# Editing a minibinder against limonene-1,2-epoxide hydrolase

Target, limonene-1,2-epoxide hydrolase: MNSPANGTKATVERYLRAIADRDAPTVLELLADDVEFRIAGDHPVSGTWKGRDAVVGGFLLPLGELFDPDAGYTIEVRSMIADGEQVAVECLSRSVTKDKVPYENAIVSVYTVADGRITRMHEYFDTAYFTKTLAAR

Starting minibinder: MVLKKSFSDILEELAEEIFGSDPEYLEKFEEIKKNALNSFDLMVQLKELFVEYKLKKGDENKSRQELRDEFNEELGDVIEYEKKLEEEEQ

Modelled complex:
Amino acid sequence: MNSPANGTKATVERYLRAIADRDAPTVLELLADDVEFRIAGDHPVSGTWKGRDAVVGGFLLPLGELFDPDAGYTIEVRSMIADGEQVAVECLSRSVTKDKVPYENAIVSVYTVADGRITRMHEYFDTAYFTKTLAAR
Amino acid sequence: MVLKKSFSDILEELAEEIFGSDPEYLEKFEEIKKNALNSFDLMVQLKELFVEYKLKKGDENKSRQELRDEFNEELGDVIEYEKKLEEEEQ
């Protein structure tokens, strides 16, 4: 008997691959219309985005434009723990910026999935490192 | 979805909506545009300028993080509007 956790895990795996591959159509398919994306912390990069258009257009696409497309973008999953509709993922994201700055970010993300689509993504990482490397130098 | 309007142009549109009647803050935004490393950095700096503006202007009992969430919502609204506008032009 397949559990909901297996389908939830598969959805998140597809999403992470789509992000790494810059597969925007698949990212849009996998995000719920009313998805909530949150970066934890009390920092300018932190906060909540609501709605698929806001998440993609306000964060994911602008962030993706910072990286050298020839360098690629890799997401190395260290662990993935699924329980019911939630998946916690520990990963290491790597790329190089267009200005040739190496980027390596350790992230824990908690996803909630309903009906094969992600409804909630809460991310935890070093926001000071993120901003220092990608925004305020 | 990939908009024809650049992210920087969307941020300029948002800044005009927020600061349109306040020359001091429009000038601060122009300085941020000049010094930003990239459009993502511009968004982060504009968000902090928005927070500063709202705290100065309002009597609101909102935290800095609540105001950052408000900025994200305002930016999201502009993005959604521009998406609908481009779809109607097709």

Every structure and every effect on binding described here was predicted by computation, not measured.

## Trial 1: G76→W

The edit G76→W, in the binder's fourth helix, was predicted to be severely damaging. Glycine had only grazed target A54, whereas tryptophan pressed against D53 and A54, and the binder's hydrogen bonds to the target loop around S46 were rearranged. The indole ring probably needed more room than this close approach allowed. The starting sequence remained the working design.

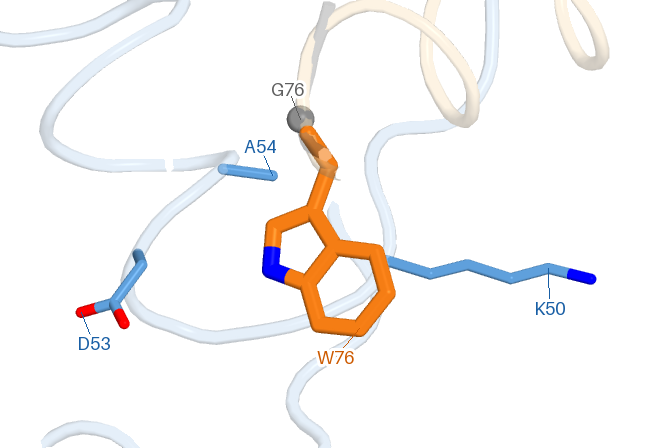
G76→W beside target K50, D53 and A54, with the old residue in gray, the new one in orange and the target's residues in blue. These views use one predicted model apiece and draw its polar contacts as dashes; a bond that most other predictions lack is treated as absent in the text.

## Trial 2: F40→I

In the third helix, F40→I was predicted to be damaging and was dropped. Phenylalanine had lain in a hydrophobic patch formed by target V45, F59, P62, L63, L66 and F130. Isoleucine kept much of this packing but no longer reached V45 or F59. Hydrophobicity alone was apparently insufficient: the patch seemed to need the reach of the aromatic ring.

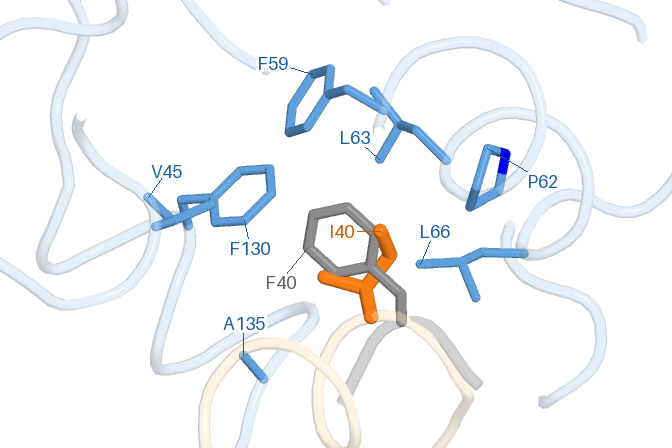
F40→I among target V45, F59, P62, L63, L66 and F130.

## Trial 3: F7→R, E48→D and L75→S

Together, F7→R, E48→D and L75→S, in the first, third and fourth helices, were predicted to be highly damaging. Arginine stayed against target P62 but shifted from G58 to G57, hydrogen-bonding to its backbone. Aspartate preserved the contact with target P44, while serine gave up leucine's packing against target W49. Uncovering that tryptophan was a plausible cost, although no edit was isolated. None was kept.

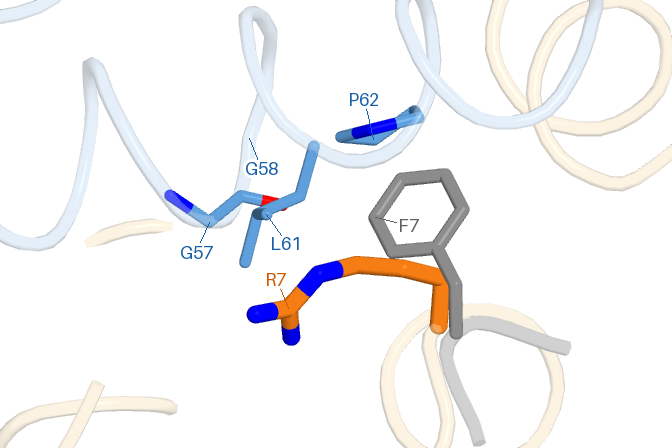
F7→R near target G57, G58, L61 and P62.

## Trial 4: F7→P

F7→P was predicted to be tolerated, with little change either way. Proline lost the ring's contacts with target G58 and P62, while binder M43 gained one with target W49. Phenylalanine's packing here was therefore probably dispensable, or its loss was offset. The working design kept F7.

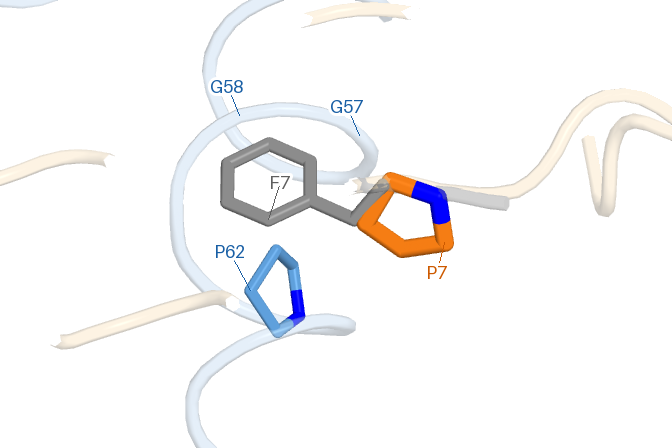
F7→P beside target G57, G58 and P62.

## Trial 5: F7→Y

At the same position, F7→Y was predicted to be advantageous. Tyrosine retained the packing against target G58 and P62 and added a hydrogen bond to the G58 backbone. Glycine leaves its main chain accessible, which may explain why a ring bearing a hydroxyl suited this surface. Elsewhere, binder R68 gained a bond to the backbone of target H43, and binder Q65 switched from the backbone of target S46 to its side chain. Y7 entered the working design.

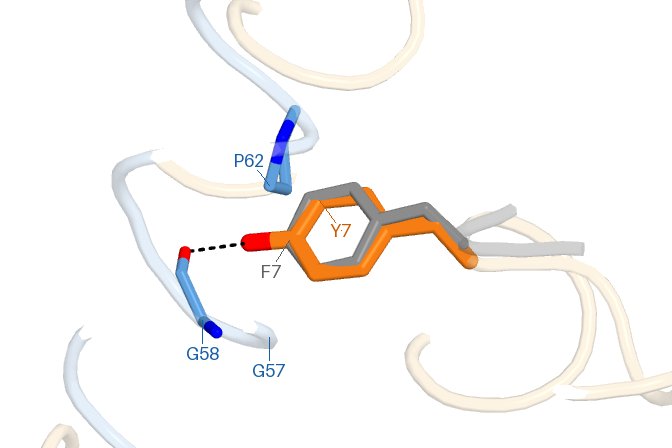
F7→Y beside target G57, G58 and P62.

## Trial 6: N38→S, D41→Q and E80→T

The combination of N38→S in a binder loop, D41→Q in the third helix and E80→T in the fourth was predicted to be neutral. Serine exchanged asparagine's contacts with target L66 and L134 for a hydrogen bond to the R137 backbone. Glutamine, like aspartate, bonded to the backbone of target A136. Threonine removed a negative charge near target D53 but made only glancing contact. Gains and losses may have cancelled, and the working design stood.

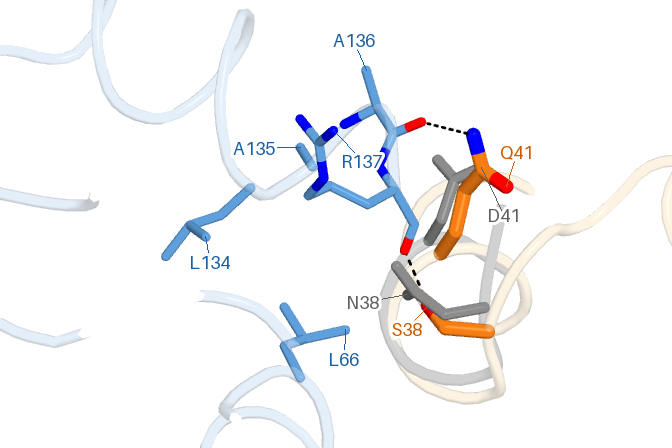
D41→Q and N38→S with target L66, L134, A136 and R137.

## Trial 7: D41→Q

Made alone, D41→Q was predicted to be tolerated without benefit, and it was not adopted. Packing against target A135 and A136 fell away, but the hydrogen bond to the A136 backbone survived. The position did not appear to require a negative charge.

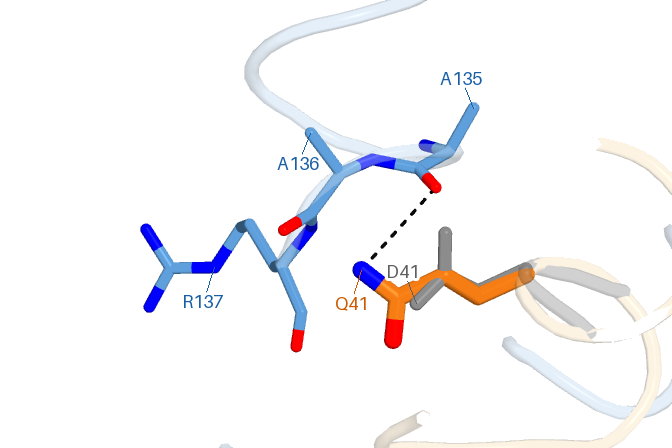
D41→Q next to target A135, A136 and R137.

## Trial 8: N38→D, D41→S and Q45→A

N38→D, with D41→S and Q45→A in the third helix, was predicted to make little difference. Binder D38 stayed against target L66 and traded the backbone bond to L134 for a salt bridge with R137. The shorter S41 and A45 both withdrew from target A136. Contacts with the target's C-terminal tail thus seemed largely exchangeable. The working design was unchanged.

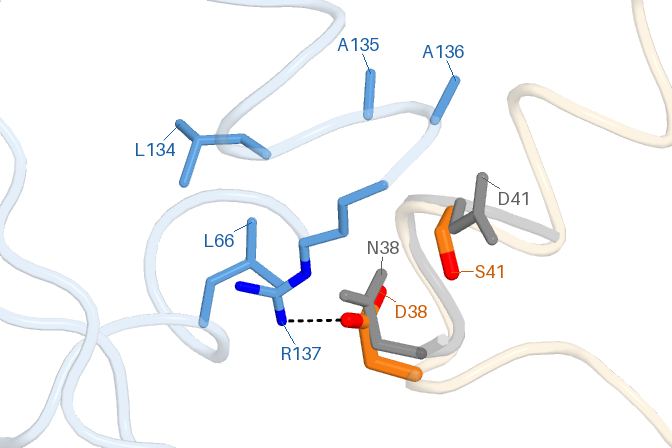
N38→D and D41→S with target L66, L134, A135, A136 and R137.

## Trial 9: Y7→A, L37→M and E48→L

The prediction for Y7→A, the loop edit L37→M and E48→L was severely damaging, and all were discarded. Alanine lost tyrosine's hydrogen bond to target G58 and its packing against G58 and P62. Methionine and leucine maintained the existing contacts with target R137 and P44, respectively.

Losing tyrosine probably contributed, but proline had also lacked contact there and had matched phenylalanine, so the contacts did not fully explain so large a drop. Binder E48 had been replaced in trial 3 as well, which cast suspicion on that change without isolating it.

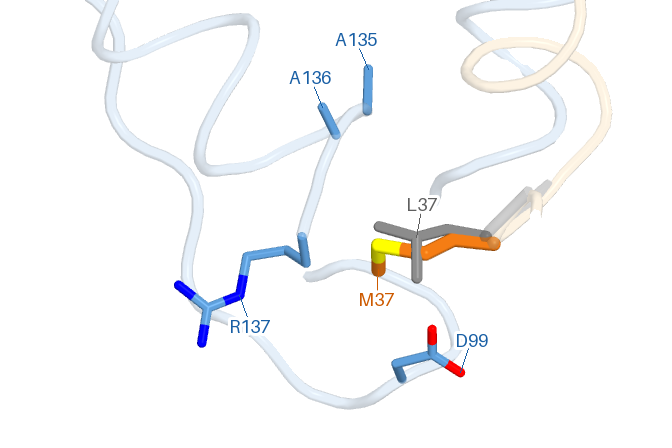
L37→M near target D99, A135, A136 and R137.

## Trial 10: L37→K, R68→Y and N72→L

Combining L37→K with the fourth-helix edits R68→Y and N72→L was predicted to be damaging. Tyrosine still lay against target H43 and P44 but lacked arginine's salt bridge to D42 and its bond to the H43 backbone. Leucine covered target G47, T48 and W49 but lost asparagine's bond to the T48 backbone. New salt bridges, from binder K37 to target D99 and from binder R64 to target D42, apparently did not compensate. This stretch of the target may favor well-placed polar partners, and the working design kept its own.

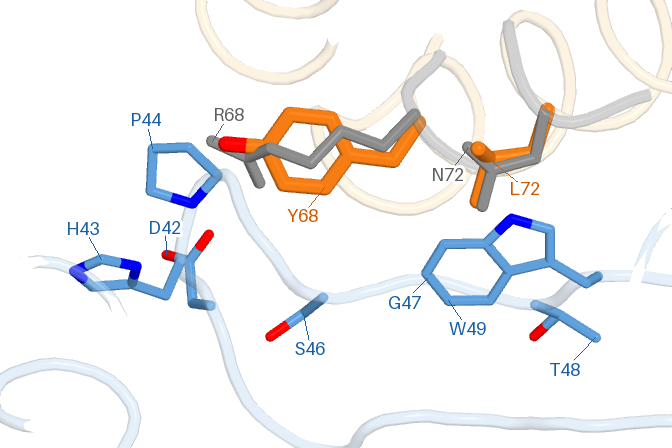
R68→Y and N72→L along target D42, H43, P44, T48 and W49.

## Trial 11: V44→L, E80→T and E82→I

V44→L in the third helix, with E80→T and E82→I in the fourth, was predicted to be advantageous. Valine had scarcely reached target P44 and V45, and the longer leucine settled against both. Threonine replaced a carboxylate close to target D53 with a neutral side chain that touched it and hydrogen-bonded to it. Binder position 82 had no lasting target contact before or after.

Fuller hydrophobic packing and relief of charge repulsion were both plausible causes. Neither was isolated, and E80→T had earlier belonged to a neutral combination. All three edits joined the working design.

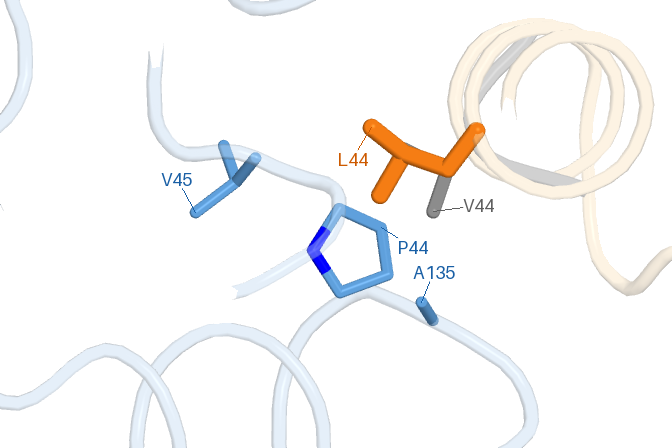
V44→L facing target P44, V45 and A135.

## Trial 12: N72→F

On its own, N72→F was predicted to be damaging. Phenylalanine spread over target G47, T48 and W49 but, like leucine in trial 10, forfeited the hydrogen bond to the T48 backbone. Both results suggested that added nonpolar contact was a poor substitute for a polar partner to this strand. Asparagine was retained.

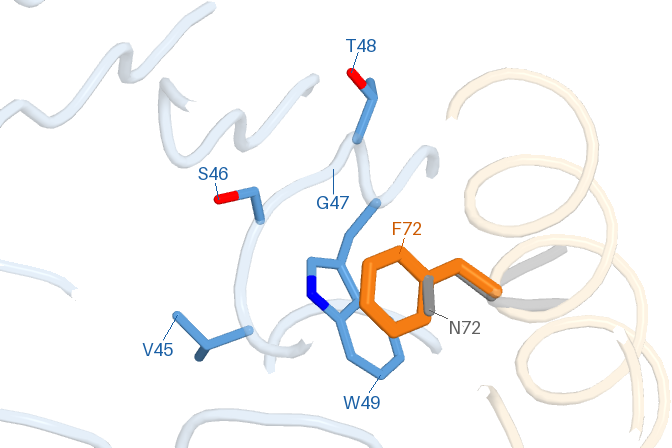
N72→F against target G47, T48 and W49.

## Trial 13: K83→R

K83→R, in the fourth helix, was predicted to be neutral. Arginine reproduced lysine's packing and salt bridge with target D53, so either positively charged side chain seemed to serve. Lysine stayed in the working design.

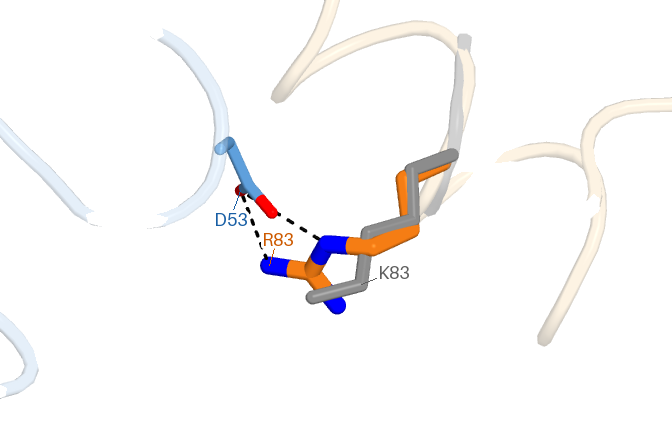
K83→R beside target D53.

## Trial 14: Q45→V, Q65→H and I79→Y

Q45→V, together with Q65→H and I79→Y in the fourth helix, was predicted to be damaging. Valine picked up target R137. Histidine touched target D42 but lost glutamine's packing and backbone hydrogen bond with S46. Tyrosine extended isoleucine's footprint from target D53 and G57 to V56 and L61, while binder Y7 left target G58 and bonded to G57 instead. The lost S46 bond or crowding of Y7 could have been responsible. None of the edits was carried forward.

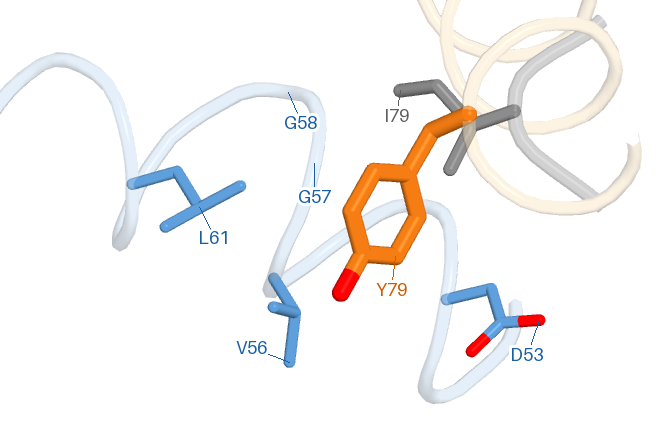
I79→Y among target D53, V56, G57, G58 and L61.

## Trial 15: L37→K

As a single edit, L37→K was predicted to be tolerated, with no clear gain. Lysine kept leucine's contact with target A135, reached A136 and hydrogen-bonded to the T133 backbone. Extra contacts near the tail again seemed to count for little, which pointed to R68→Y and N72→L as the likelier liabilities in trial 10. Leucine remained.

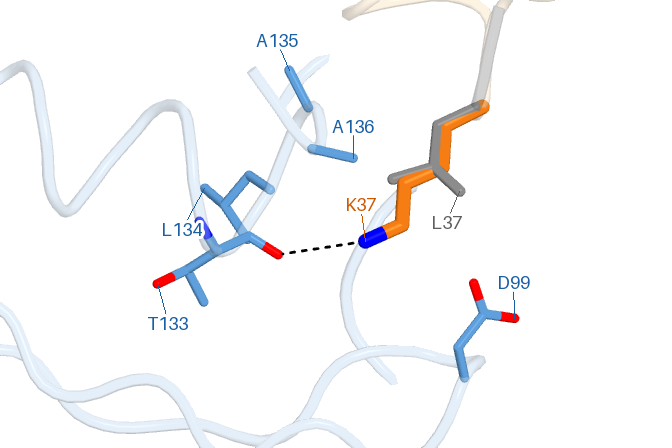
L37→K near target T133, A135 and A136.

## Trial 16: I79→V

The predicted effect of I79→V was neutral. Valine met target D53 and G57 just as isoleucine had, suggesting that the extra carbon contributed little. The working design kept isoleucine.

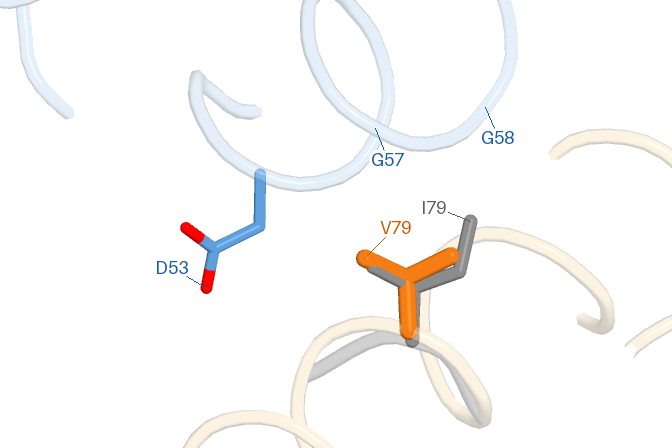
I79→V beside target D53, G57 and G58.

## The final design

The best design overall came from trial 11 and carried F7→Y, V44→L, E80→T and E82→I. It was predicted to improve on the starting minibinder, and its interface was modelled with confidence.

Final sequence: MVLKKSYSDILEELAEEIFGSDPEYLEKFEEIKKNALNSFDLMLQLKELFVEYKLKKGDENKSRQELRDEFNEELGDVITYIKKLEEEEQ

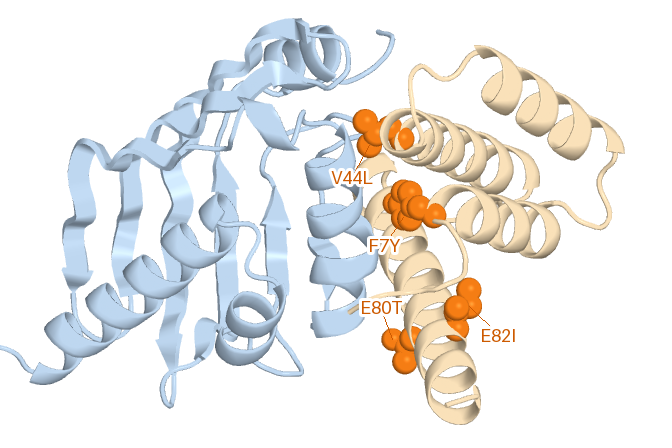
The whole final complex, with the target in pale blue, the binder in pale orange and the side chains that differ from the start as orange spheres.

## What this target wants from a binder

The predictions favored a hydrophobic center flanked by specific polar contacts. At binder position 40, phenylalanine suited the patch around target F59 better than isoleucine. At position 7, the preferred side chain was tyrosine, which combined ring packing with a bond to the target G58 backbone. Leucine at 44, against target P44 and V45, belonged to an advantageous combination.

Along the target segment from D42 to W49, the predictions favored hydrogen-bonding asparagine at binder position 72 and, on evidence from combined edits only, keeping E48, Q65, R68 and L75. Around target D53, they favored neutral, polar threonine at 80 as part of a combination, and accepted lysine or arginine at 83 and isoleucine or valine at 79. Binder positions 37, 38 and 41, facing the target's tail, tolerated change but offered no clear gain.

The predictions argued most clearly against a bulky residue at binder position 76, a shorter side chain at 40, and trading the hydrogen bond at 72 for more hydrophobic surface.